The starting design is a 94-residue minibinder against a fimbrial protein from Salmonella enterica. Two of its strands pair with target strands through backbone hydrogen bonds, while loops and helices add contacts around them.

Target: MDYPSFSKVSVQFAGSADAKNADLYANTGTAQGVGIRLMDTMAGNLPLTANAASADHDLTSGDNMLKFGARLEKNGDAVATGTVAADVTYAMNYK

Starting design: GKTVKLKEDSTFALIILLRVPKKNGKLSKKEIERRSKRRVPLRIDMMLNPDGTPTLPSPSKAKSPDHVIVIAAAAGGDEAAAEAAAEEAAAELD

This is the structural model for those sequences.
Amino acid sequence: MDYPSFSKVSVQFAGSADAKNADLYANTGTAQGVGIRLMDTMAGNLPLTANAASADHDLTSGDNMLKFGARLEKNGDAVATGTVAADVTYAMNYK
Amino acid sequence: GKTVKLKEDSTFALIILLRVPKKNGKLSKKEIERRSKRRVPLRIDMMLNPDGTPTLPSPSKAKSPDHVIVIAAAAGGDEAAAEAAAEEAAAELD
Repeated sequence: MDYPSFSKVSVQFAGSADAKNADLYANTGTAQGVGIRLMDTMAGNLPLTANAASADHDLTSGDNMLKFGARLEKNGDAVATGTVAADVTYAMNYK
Repeated sequence: GKTVKLKEDSTFALIILLRVPKKNGKLSKKEIERRSKRRVPLRIDMMLNPDGTPTLPSPSKAKSPDHVIVIAAAAGGDEAAAEAAAEEAAAELD
């Protein structure tokens, strides 16, 4: 019995990368020296680089919870307080 | 802002609850094509505080017909709370 009509999905995130550390999404807020790291927690807390796709995740009928994380990381400049903002898009890659 | 030492141990949950219809247990080829072309905007907001900690000013939620996004504090095991919020938001779509 073939339970889902397709077996896997990955998530493709996209956005502008930090100028000093291209692994991180660029901060458009006032804080300095930081960018935003996305993590694929279902793939063993794999840190994702900016504009990378997540690992493939199995799909089943019904609701499928795809788990990721976000954290701040230093980009190499002096770190200063303030707001942090990133505009990111995502799309689904069905396989 | 004020120069600080970043405390890097905080991770905020970002959960995508993807809905696949239970009828027939699959998506048609047309539906996969439609969903694959959808780009979903996501705004990630935080505050880097004078004590060097990042905080999430408020939990973020975004919805589309096919899935729900929740961004919530996950530091120290808040993952369960973020999962519950995603389930609650998905129930509102039903």

All structures and binding effects here are computed, not measured. Edits always name binder residues, and each variant is compared with the reference, the best design so far.

## Variant 1

Q: Binder L14 lies against target F68. What does K2→R + S10→Y + L14→Y + P54→Q do to binding?

A: Predicted binding drops sharply. Y14 keeps its backbone bond but leans on target A70 instead of F68. Tyrosine may fit poorly here, though the other edits could contribute.

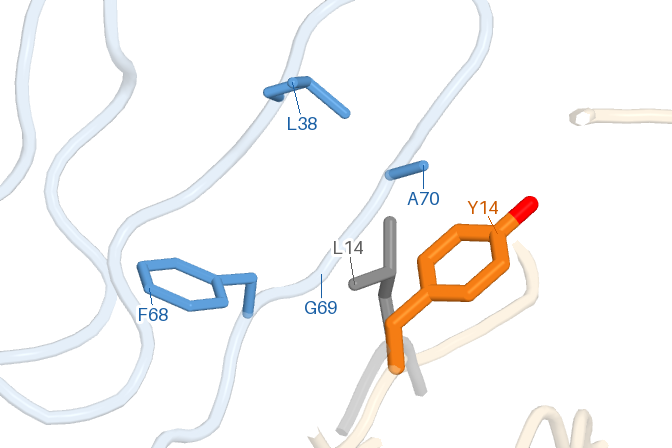
L14→Y, with the old side chain gray, the new one orange, and target L38, F68, G69 and A70 blue. In every panel, a dashed line is a polar contact in that particular model; a bond that most other predictions lack is treated as absent in the text.

## Variant 2

Q: Binder I44 pairs with target A86, and M46 touches target A70 and L72. Is I15→E + I44→A + M46→T + E87→Q harmful or helpful?

A: Harmful, in the model. A44 loses its pairing, T46 trades those contacts for target V84, and Q87 leaves the interface. The shorter side chains probably underfill a hydrophobic groove.

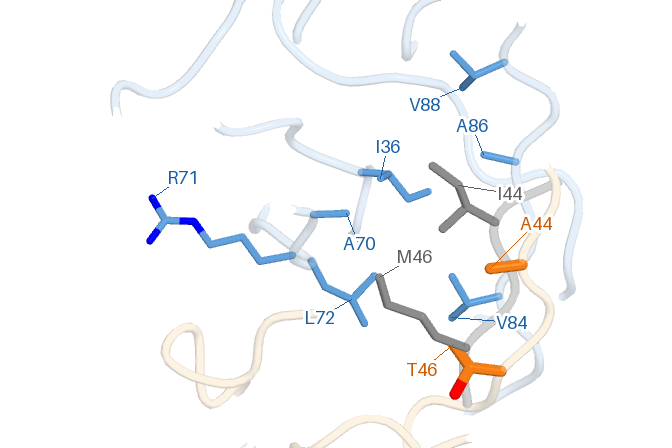
M46→T + I44→A near target A70, L72, V84 and A86.

## Variant 3

Q: Binder I16 touches target F68 and Y90. Before I order I16→W + V20→A + K22→E, does it hurt binding?

A: Yes, binding is predicted to suffer. The strand slips, pairing W16 with target F68 instead of L66. Tryptophan may be too bulky for the original alignment.

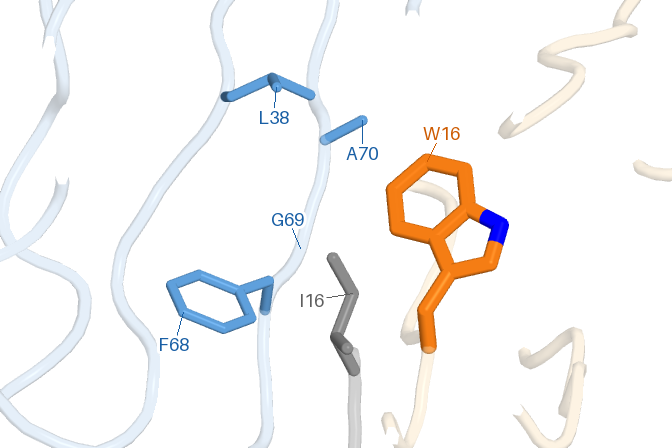
I16→W near target L38, F68 and A70, with the old binder overlaid on the new pose.

## Variant 4

Q: Binder I15 rests on target M65, and I16 on target F68 and Y90. Does S10→T + I15→V + I16→Y at least match the reference?

A: No, it is predicted to fall short. Y16 adds target L66 and M92, while binder L18 exchanges the first for the second. The contacts do not clearly explain the decline.

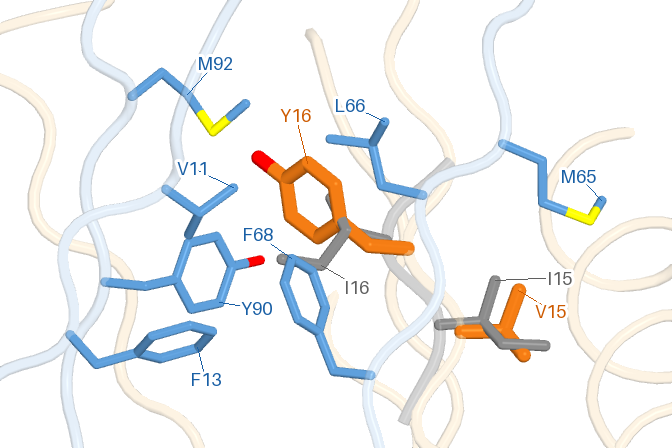
I16→Y + I15→V among target M65, L66, F68, Y90 and M92.

## Variant 5

Q: Binder R43 forms a salt bridge with target D87, and M46 touches target A70 and L72. What follows from R43→Q + M46→H + I69→V?

A: Weaker computed binding. Neutral Q43 loses the bridge, and H46 swaps target A70 for V84. Both the lost charge and a polar ring in greasy surroundings may matter.

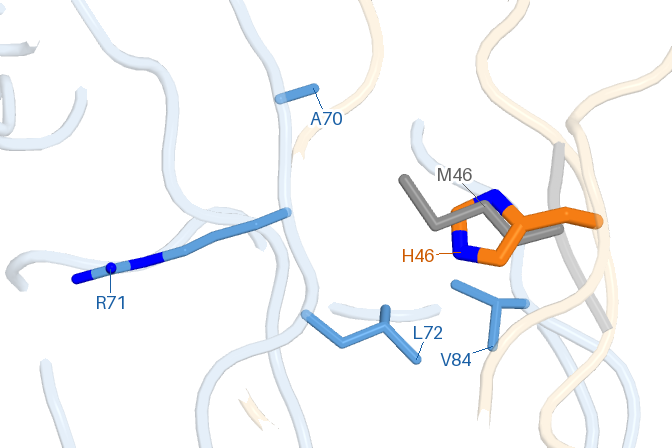
M46→H beside target A70, L72 and V84.

## Variant 6

Q: Binder L18 sits among target V9, L59 and L66, and L48 among target A31, L72 and T81. Does K2→R + L18→K + R19→M + L48→T help or harm?

A: It greatly harms the modelled complex. The binder shifts, M19 takes over the pairing with target N64, and T48 bonds to target V84's backbone. Losing two hydrophobic anchors is a plausible cause.

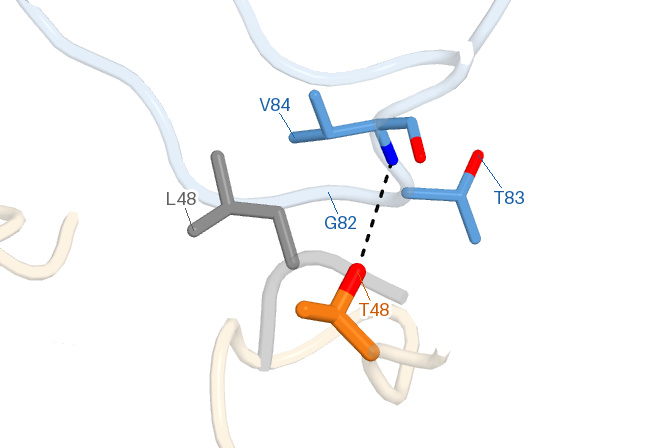
L48→T near target G82, T83 and V84, with the old binder overlaid on the new pose.

## Variant 7

Q: Binder L14 and I16 share target F68, and R43 bridges to target D87. Would L14→W + I16→N + R43→I hurt binding?

A: Yes, predicted binding suffers badly. W14 reaches target L38 and N16 hydrogen-bonds to target Y90, but the bridge disappears. The new contacts may not repay that loss and the burial of a polar group.

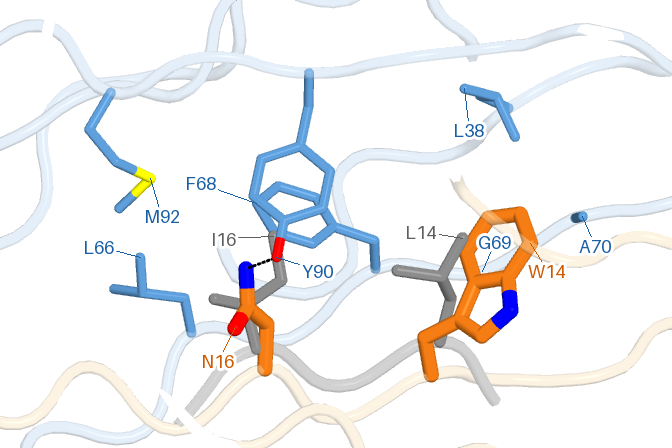
I16→N + L14→W among target L38, F68 and Y90.

## Variant 8

Q: Binder V20 touches target S61, and V40 touches target Y90. Is F12→H + V20→L + V40→F + M47→T as good as the reference?

A: Yes, and it is predicted to surpass it, so all four edits carry forward. L20 reaches target L59 and F40 adds target M92, while H12 keeps its backbone pairing and T47 largely withdraws. Better hydrophobic filling is a likely reason, though no edit is isolated.

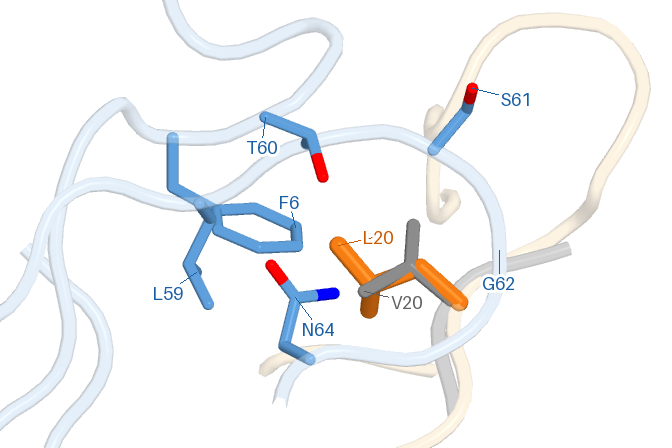
V20→L beside target F6, L59, S61 and G62.

## Variant 9

Q: Binder L6 lies along target L72 to K74, and L27 touches target F6 and Y94. How does L6→W + L27→F + E87→I affect binding?

A: Modelled binding weakens. W6 adds target V34, but F27 loses target Y94 and binder K2 loses its bonds to target T81. The larger rings may displace their loops.

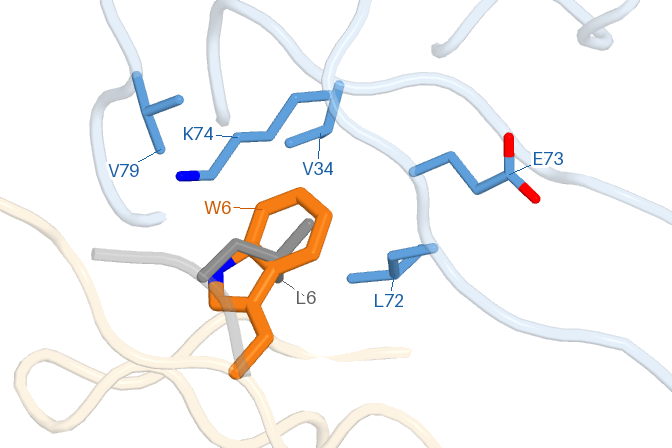
L6→W beside target V34, L72 and K74.

## Variant 10

Q: Binder F40 covers target Y90 and M92, and L48 pairs with target G82. Is F40→M + T47→N + L48→W helpful or harmful?

A: Harmful, by prediction. The binder repositions, M40 misses target M92, and W48 meets target L72 and V84 without the old pairing. Tryptophan may overfill the leucine's site.

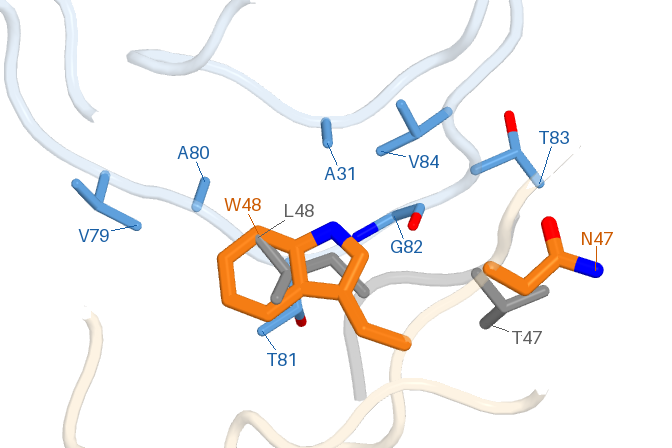
L48→W + T47→N near target T81, G82, T83 and V84, with the old binder overlaid on the new pose.

## Variant 11

Q: Binder L27 touches target F6 and Y94, while F40 and L42 share target Y90. If I order T3→W + L27→V + F40→L + L42→F, does binding suffer?

A: Yes, it is expected to. W3 and F42 gain contacts, but V27 loses both partners and L40 misses target M92. Those losses seem to outweigh the gains.

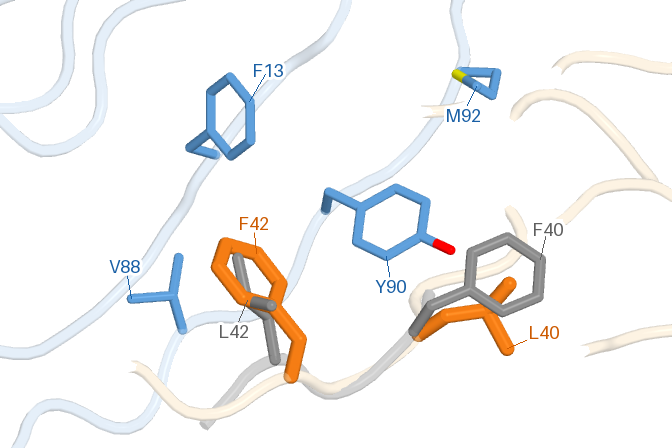
L42→F + F40→L among target F13, V88, Y90 and M92.

## Variant 12

Q: Binder L18 touches target V9, M92 and Y94, and L42 touches target Y90. Does H12→F + I15→Q + L18→K + L42→K measure up to the reference?

A: No, its predicted binding falls far short. Both lysines keep their backbone pairing, and K18 hydrogen-bonds to target Y94 but loses target V9. Placing charges in hydrophobic surroundings is probably costly.

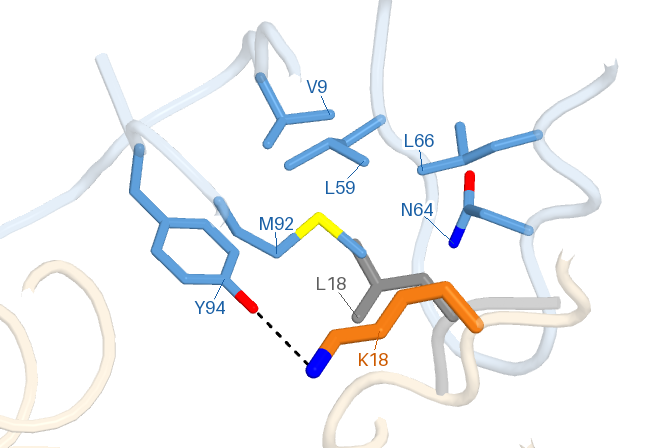
L18→K among target V9, M92 and Y94.

## Variant 13

Q: Binder L18 reaches target V9 and M92, and E83 forms a salt bridge with target K67. What is the effect of L18→V + R38→Y + P50→E + E83→M?

A: Reduced binding, as computed. V18 touches target L66 and Y94 but misses V9 and M92, and binder M83 cannot form the bridge. Either loss could be responsible.

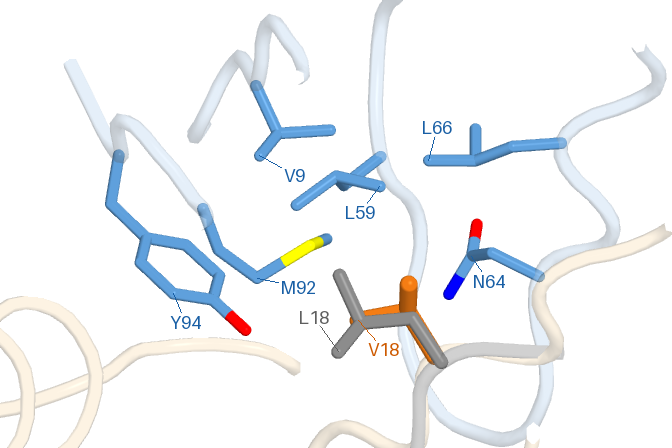
L18→V among target V9, L66, M92 and Y94.

## Variant 14

Q: Binder T11 touches target G69, P50 touches target T81, and binder I71 has no lasting contact. Does T11→I + P50→E + I71→F harm or help?

A: It helps in the model, and all three edits join the reference. I11 adds target M39, N45 and R71, F71 reaches target A70, and E50 only grazes target T81. Broader nonpolar contact probably explains the gain, though the credit cannot be divided.

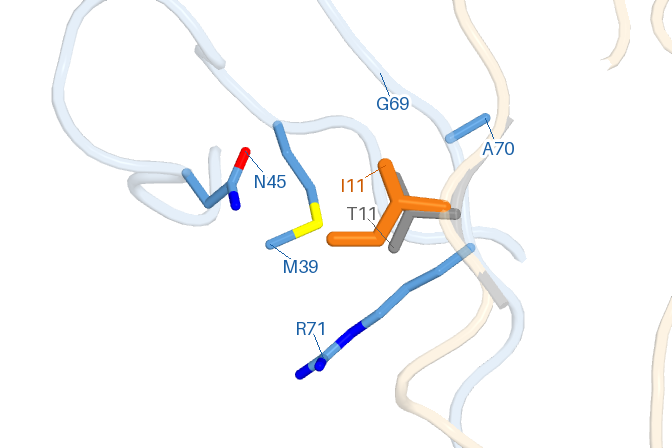
T11→I beside target M39, N45, G69 and R71.

## Variant 15

Q: Binder L14 now nestles among target F13, L38 and F68, and F40 covers target Y90 and M92. Would ordering L14→Y + K26→P + F40→Q cost me binding?

A: Yes, the predicted loss is large. Y14 gives up its pocket and backbone pairing for target A70, and Q40 loses target M92. This again suggests that tyrosine suits the pocket poorly.

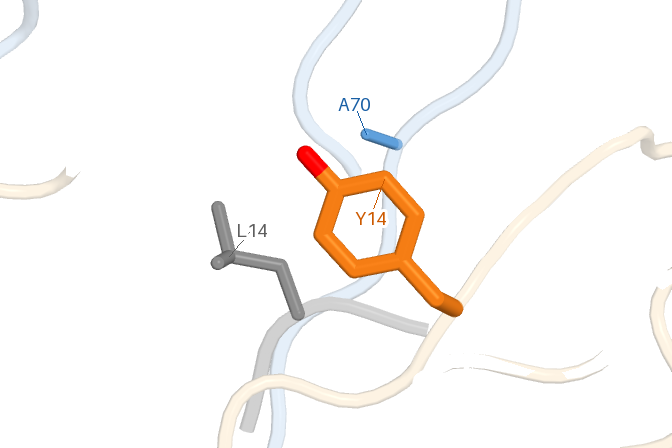
L14→Y near target A70, with the old binder overlaid on the new pose.

## Variant 16

Q: The backbones of binder P21 and K22 bond to target G62 and S61. Does P21→A + K22→V + E50→V clear the bar set by the reference?

A: No, computed binding falls well below it. Neither A21 nor V22 stays in contact, perhaps because proline's rigidity is needed to shape this loop.

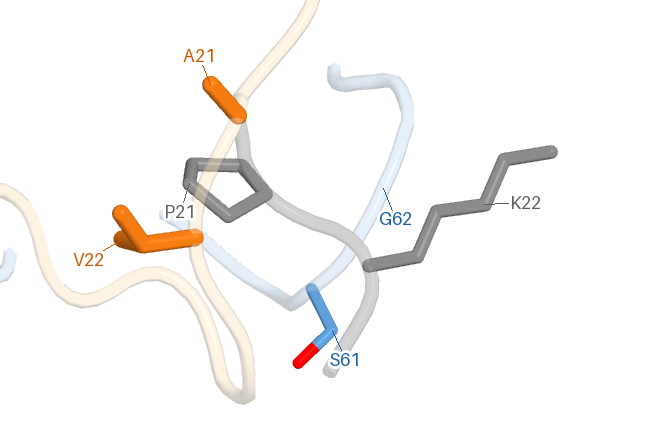
P21→A + K22→V near target S61 and G62.

## Variant 17

Q: Binder L6 touches target V34 and L72 to K74, and L17 touches target D63. How does binding respond to L6→F + L17→F + K29→M?

A: It is predicted to weaken greatly. F6 keeps the same partners and F17 turns to target M65, while binder L18 loses target V9 and binder P21 its backbone bond. The strand's end may be disturbed, but the contacts explain the drop only partly.

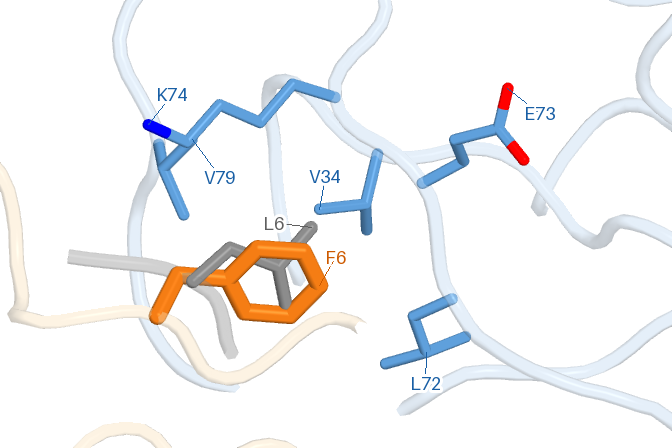
L6→F beside target V34, L72, E73 and K74.

## The resulting design

The best design is variant 14, which carries T11→I + F12→H + V20→L + V40→F + M47→T + P50→E + I71→F and is predicted to bind far better than the start.

Final design: GKTVKLKEDSIHALIILLRLPKKNGKLSKKEIERRSKRRFPLRIDMTLNEDGTPTLPSPSKAKSPDHVIVFAAAAGGDEAAAEAAAEEAAAELD

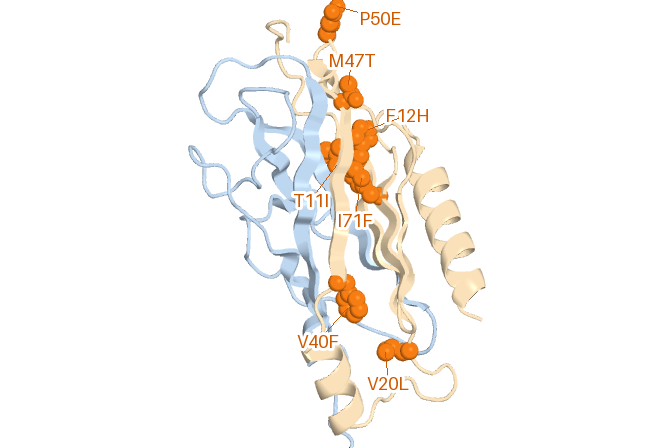
The final complex, with the target pale blue, the binder pale orange and side chains changed from the start as orange spheres.

The predictions favor a binder whose two strands stay paired with target N64 to A70 and V84 to Y90. Medium-sized hydrophobic side chains at binder L14, I16, L18, L42, I44, M46 and L48 carry this interface. The improved variants extend it with aliphatic I11 and L20 and aromatic F40 and F71. Around the edges, the models favor keeping binder P21 and L27, along with the salt bridges from R43 to target D87 and from E83 to target K67.

Because the edits come in groups, each positional lesson is an inference. On that basis, the predictions argue against large rings at binder positions 6, 14, 16 and 48, lysine at 18 or 42, and small or polar replacements for the hydrophobic anchors.